# Reading the interface between a minibinder and a VOC family protein

The target is a VOC family protein from Flavobacteriaceae, possibly just one domain of it.

Target sequence: MNSLNIGQSLLTIKNKRMKNVINWFNLPSTDFNRAIKFYSEVLEIEMMRMPSPDGFENAFFSNPQNGGVSGSIGSNPQQKPGVEGATIYFDVNGRLDAVLDRVISNGGQIVMSKMNIGEFGTIAMATDTEGNLIGFHSAQ

Starting binder, 65 residues: SSREEKMEETLRSIREQYREQVRELIEELRNSTDPEERARIRRILRISKRPVKQILPNVILLYLQ

The site lies mostly on strands, where the target's hydrophobic V111, M115, I117, F120 and M125 are flanked by loops carrying V83, E84 and S113. From the binder's first helix, T10, I14 and Y18 cover target M115 and I117, while binder Q17 and Q21 hydrogen-bond to the target's backbone. Its second helix contributes R40, I44, I47, R50, P51 and Y63.

Every structure and outcome here is computed, with nothing measured in a lab. Each trial mutates the working design, the best so far, and is compared with it.

1. Could P51→N + V52→A cost the binder some of its grip? No, the predicted grip stays about as before, and neither mutation is kept. In the second helix, asparagine rests on target M125 as proline does, and position 52 still only grazes target M112. New contacts from binder R3 to target E119 and binder I55 to target M112 bring no clear benefit.

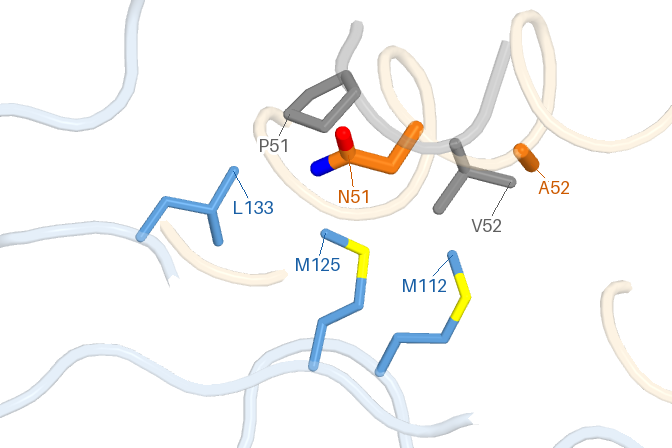
P51→N + V52→A is shown with old side chains in gray, new ones in orange, and target M112, M125 and L133 in blue. In every panel, a dashed line is a polar contact in that particular model; the text goes by what most predictions agree on, which may be fewer bonds.

2. Does Q17→F + R50→M strengthen binding? No, predicted binding gets far weaker, and the pair is dropped. Binder Q17 normally hydrogen-bonds to the backbone of target N116, and binder R50 forms a salt bridge with target E84. The variant cannot be placed reliably, perhaps because these hydrophobic replacements can supply neither polar link.

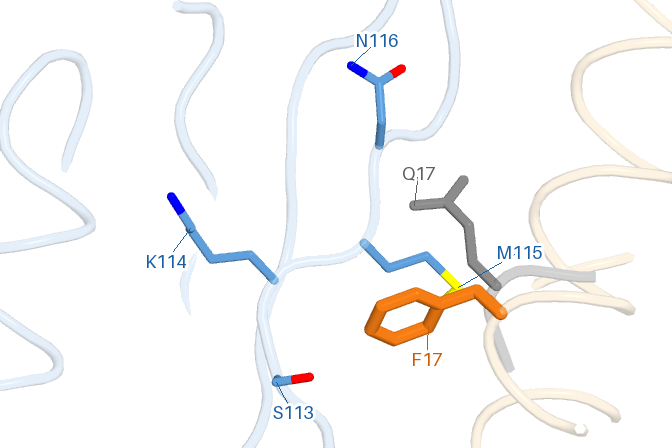
Q17→F is shown with target S113, K114, M115 and N116.

3. Is I14→E + Y63→L affinity-enhancing, affinity-reducing or neutral? It is predicted to be strongly affinity-reducing and is discarded. Binder I14 ordinarily lies against target M115 and I117, and binder Y63 against target F120. No dependable arrangement emerges for the variant. Burying a charge and removing an aromatic ring are both plausible costs.

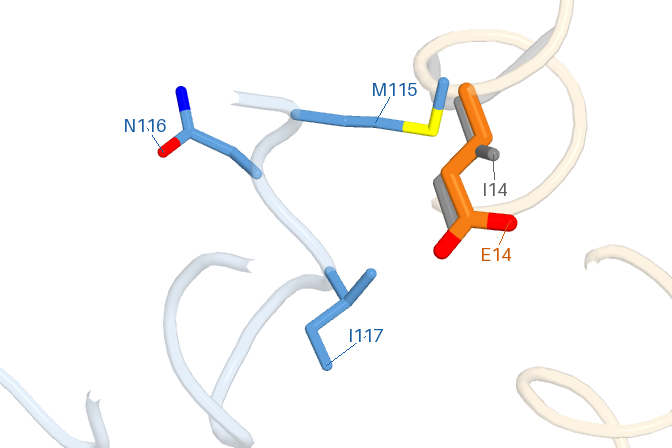
I14→E appears beside target M115, N116 and I117.

4. Would I14→V + I47→V + R50→E + Y63→D help or hurt the interaction? It is predicted to hurt, so the working design stands. Both valines keep the isoleucines' partners: target M115 and I117 for position 14, target V83 and V111 for position 47. However, binder E50 loses the salt bridge to target E84, which may now repel it, and binder D63 leaves target F120.

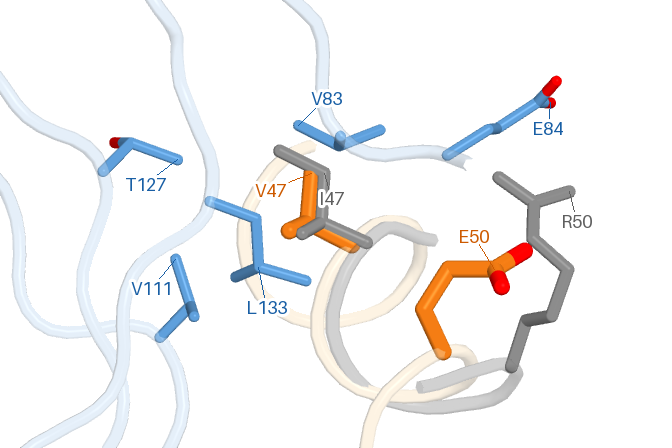
I47→V + R50→E is drawn with target V83, E84, V111, T127 and L133.

5. Could K6→R loosen the binder's grip? No, the modelled grip is about the same, and lysine stays. In the first helix, binder K6 has no lasting partner, whereas arginine forms a salt bridge with target E119. An exposed charge pair may earn little because water already accommodates both groups well.

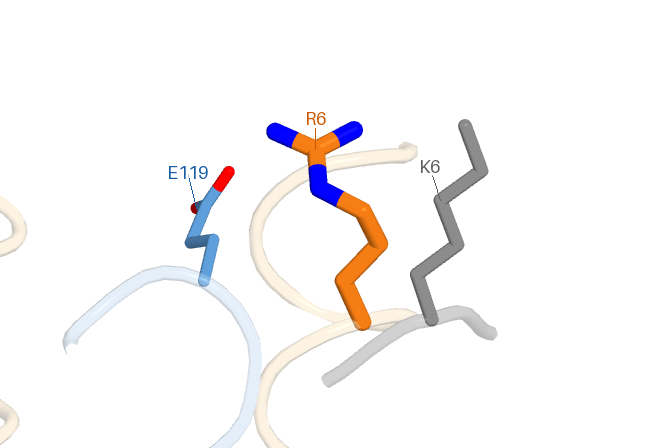
K6→R is shown with target E119.

6. Does I47→F + Y63→T make binding stronger? No, computed binding weakens, and both are set aside. The variant has no trustworthy placement, so its contacts are unknown. Phenylalanine may crowd the spot where binder I47 meets target V83 and V111, while threonine may be too short to replace the tyrosine on target F120.

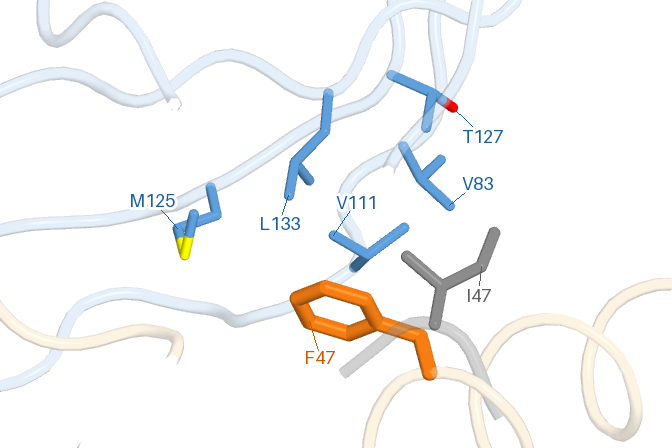
I47→F appears among target V83, V111, M125, T127 and L133.

7. Does Q21→E + R50→Q count as affinity-enhancing, affinity-reducing or neutral? The prediction is sharply affinity-reducing, and neither is retained. Binder Q21 normally hydrogen-bonds to target S113 and to the backbone of S113 and K114. Glutamate cannot donate hydrogen bonds as glutamine does, and glutamine at 50 has no charge to pair with target E84. Either could matter, but the variant's position is too uncertain to tell.

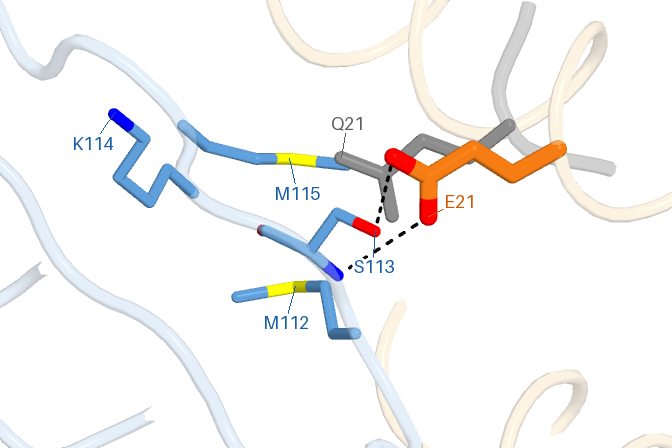
Q21→E is drawn with target M112, S113, K114 and M115.

8. Would P51→M help or hurt? It helps predicted binding and enters the working design. Proline touches target M125, while the longer, flexible methionine also reaches target L133. Binder Q21 loses a hydrogen bond to target S113, and binder R3 and I55 gain the contacts seen in trial 1. Since those brought no clear benefit there, extra hydrophobic packing seems the likelier explanation, perhaps aided by methionine's preference for helices.

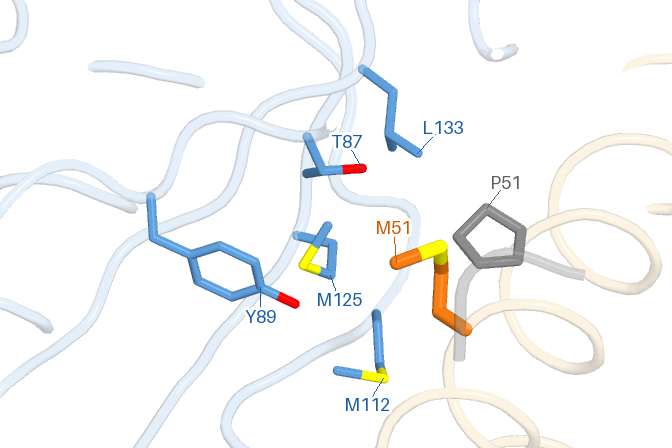
P51→M is shown among target T87, Y89, M112, M125 and L133.

9. Could R40→G + V59→Y cost some grip? Yes, the predicted grip loosens, and the pair is dropped. Tyrosine reaches target I117 and F120, where valine has no steady contact, but glycine gives up binder R40's packing against target Q109. That loss, or glycine's tendency to destabilize a helix, may outweigh the gain, though the tyrosine could also be a poor fit.

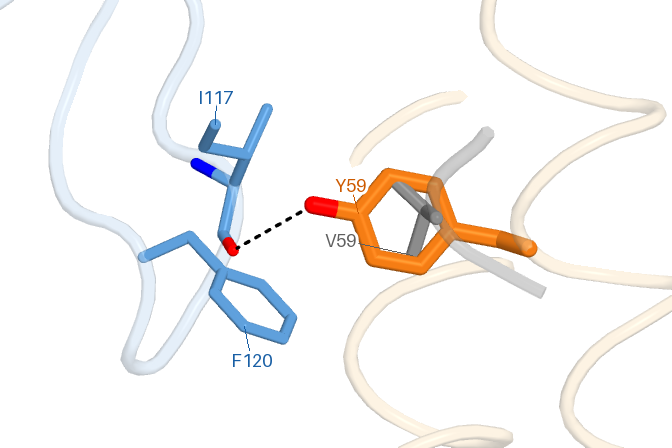
V59→Y appears beside target I117 and F120.

10. Does V52→L strengthen binding? No, predicted binding stays about the same, and valine remains. Binder V52 brushes target M112 and M115, and leucine merely brushes M112. Together with the alanine in trial 1, this suggests that the position contributes little to the interface.

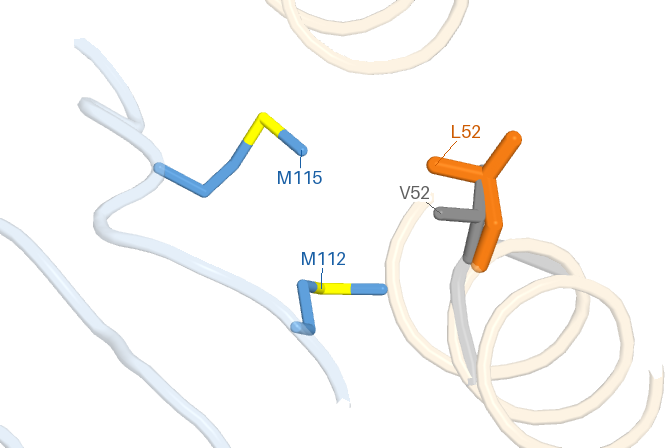
V52→L is drawn with target M112 and M115.

11. Is R50→N + Y63→F affinity-enhancing, affinity-reducing or neutral? It is computed to be affinity-reducing and is not adopted. Phenylalanine preserves tyrosine's packing against target E119 and F120. The short asparagine, however, loses both arginine's salt bridge to target E84 and its hydrogen bond to the backbone of target V83, making position 50 the likelier cause.

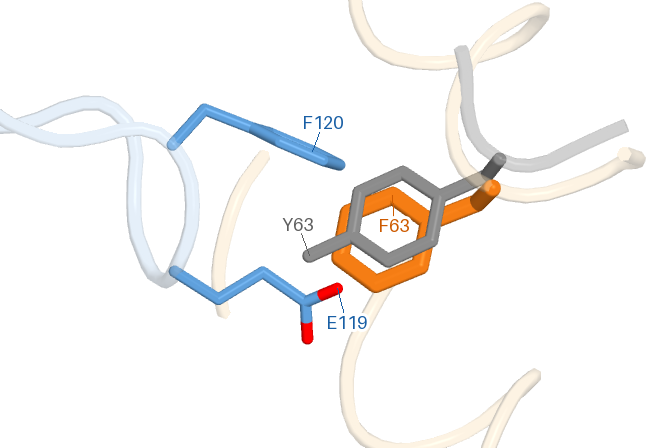
Y63→F is shown with target E119 and F120.

12. Would S1→P + K6→R + I60→T + Y63→F help or hurt? It helps the modelled interaction, and all four carry forward. Binder R6 turns lysine's glancing contact with target E119 into a salt bridge, while binder R3 loses its own. Binder F63 keeps tyrosine's partners, and binder V59 settles onto target I117 and F120. Positions 1 and 60 have no stable target contact before or after. No single mutation can take the credit, and K6→R alone was neutral earlier.

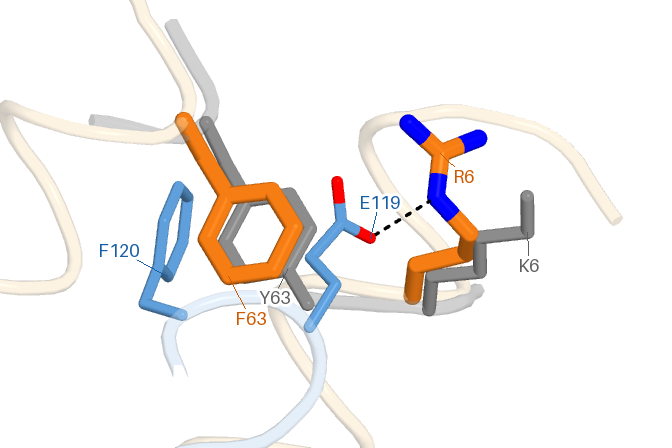
Y63→F + K6→R appears with target E119 and F120.

13. Could Q21→K + I44→F + R50→Y + L62→E weaken the grip? Yes, the predicted grip loosens greatly, and the set is rejected. In the working design, Q21 and R50 hydrogen-bond to the target's backbone, I44 lies against target Q109 and V111, and L62 meets target F120. Disturbing so many contacts at once may explain why no convincing bound arrangement appears.

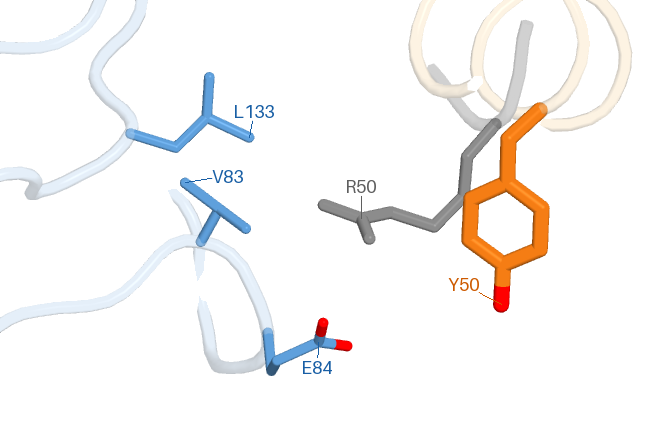
R50→Y, with the variant laid onto the earlier design's pose, is shown beside target V83, E84 and L133.

14. Does I14→H + R40→Y + S48→T + F63→R strengthen binding? No, binding is expected to be far weaker, and none is kept. Beforehand, binder R40 rests on target Q109 and binder S48 skims target V111 and M112. The new contacts cannot be read reliably, but polar replacements for binder I14 and F63 seem ill suited to target M115, I117 and F120.

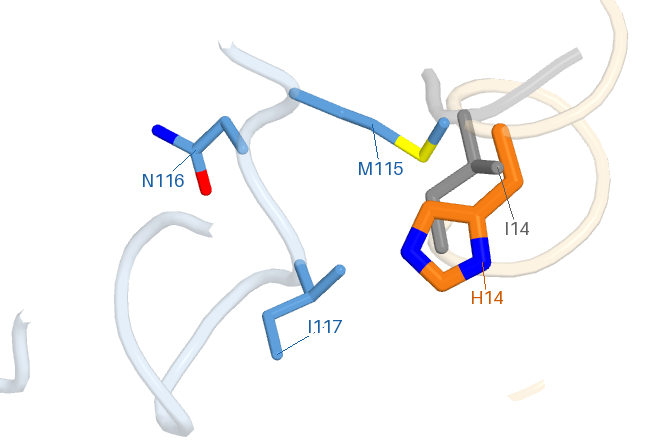
I14→H is drawn with target M115, N116 and I117.

15. Is T10→K + Q21→D + V59→W + F63→W affinity-enhancing, affinity-reducing or neutral? It is strongly affinity-reducing in the prediction and is discarded. Binder T10, V59 and F63 normally cover the patch around target I117 and F120, which may not accommodate a lysine and two bulky tryptophans. Aspartate at 21 may also break the backbone hydrogen bonds. Without a credible placement, these remain guesses.

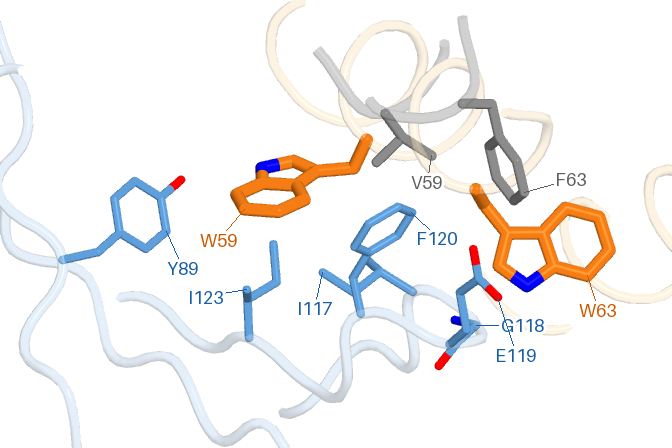
V59→W + F63→W appears among target Y89, I117, G118, E119, F120 and I123.

16. Would P57→Q + N58→D help or hurt? It is predicted to help, and both join the working design. Neither position holds a steady contact with the target before or after, so contacts do not explain the result. Removing a proline may stabilize the second helix, but the two mutations are not tested separately.

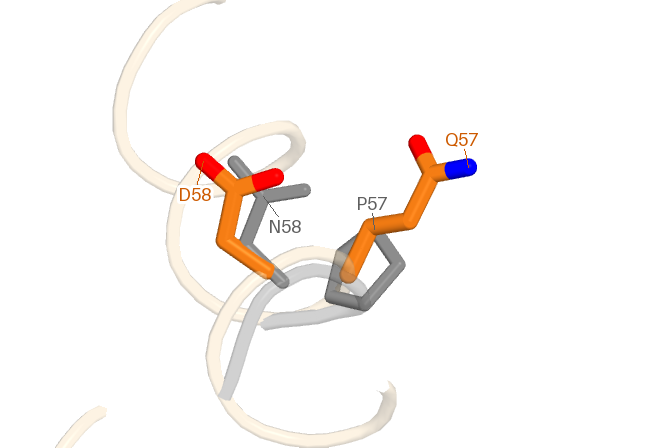
P57→Q + N58→D is shown with no target residue close enough to draw.

17. Could S48→Y + F63→R cost the binder some grip? Yes, the computed grip loosens greatly, and both are dropped. Tyrosine presses against target M112 and M115, where serine only skims the surface, but arginine abandons target E119 and F120. Binder Q21 loses its packing against target S113 and its bond to the K114 backbone, and binder V59 leaves target I117. With binder M7 and T10 newly touching target F120 and G118, the pattern suggests a shift into a poorer fit.

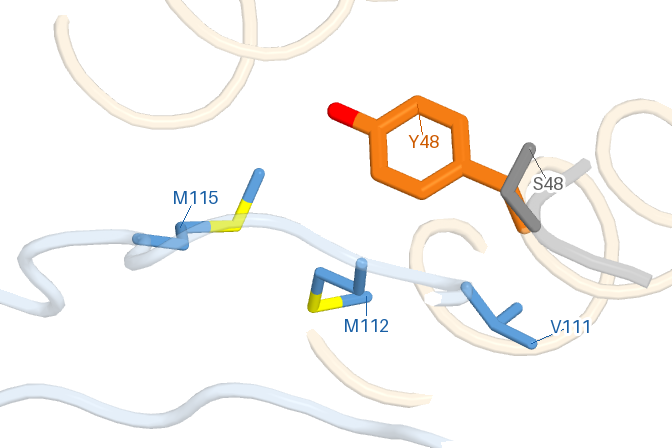
S48→Y is drawn with target V111, M112 and M115.

18. Does R6→K + Q17→N + R50→M + I55→T strengthen binding? No, predicted binding weakens, and the working design stands. Lysine loses the salt bridge to target E119, while asparagine and methionine lose the backbone hydrogen bonds to target N116 and V83. Threonine keeps target I123 but releases M112. Binder Q21, V59 and F63 also shed contacts, and new links from binder R3 to target E119 and binder V52 to target M115 apparently fail to compensate.

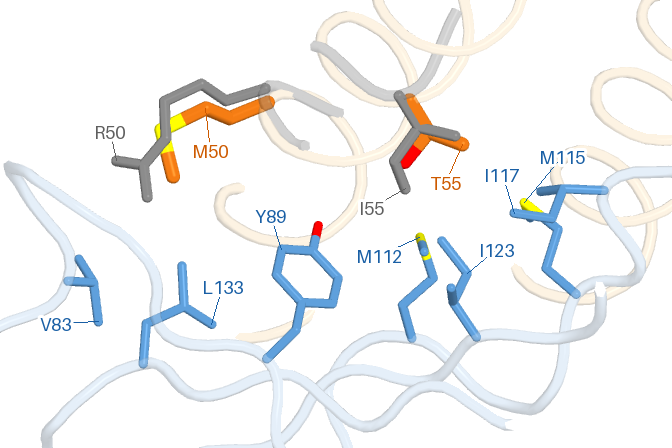
I55→T + R50→M appears with target residues including V83, M112, I123 and L133.

The best design comes from trial 16 and combines S1→P + K6→R + P51→M + P57→Q + N58→D + I60→T + Y63→F. It is predicted to bind far better than the start, with a confidently modelled interface.

Final sequence: PSREERMEETLRSIREQYREQVRELIEELRNSTDPEERARIRRILRISKRMVKQILQDVTLLFLQ

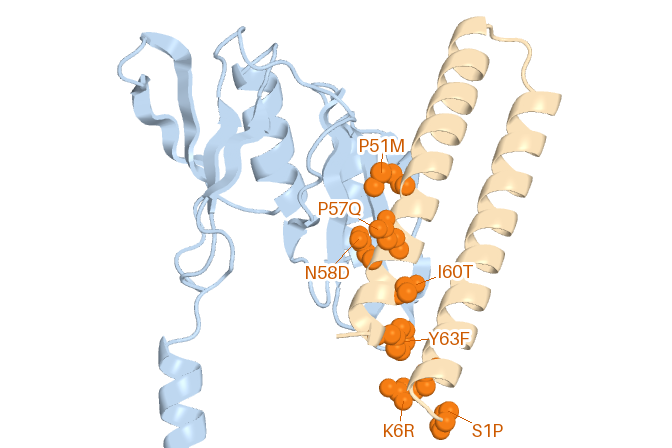
The whole final complex shows the target in pale blue and the binder in pale orange, with side chains that differ from the start as orange spheres.

For this target, the predictions favor a hydrophobic binder face edged with polar anchors. Binder T10 and I14 cover the target's M115 and I117 patch, binder I44 and I47 cover target V111, and binder I55 meets target M112 and I123. A flexible hydrophobic side chain at 51 reaches target M125 and L133, and methionine there is the only gain traced to a single mutation. Around target F120, the favored binder residues are V59, L62 and phenylalanine or tyrosine at 63.

At the edges, the predictions favor glutamines at binder positions 17 and 21 and arginine at 50, all hydrogen-bonding to the target's backbone. They disfavor replacing those anchors, putting polar or charged residues at 14 or 63, and possibly adding large rings at 44, 47, 48 or 59, although these warnings all rest on combined mutations.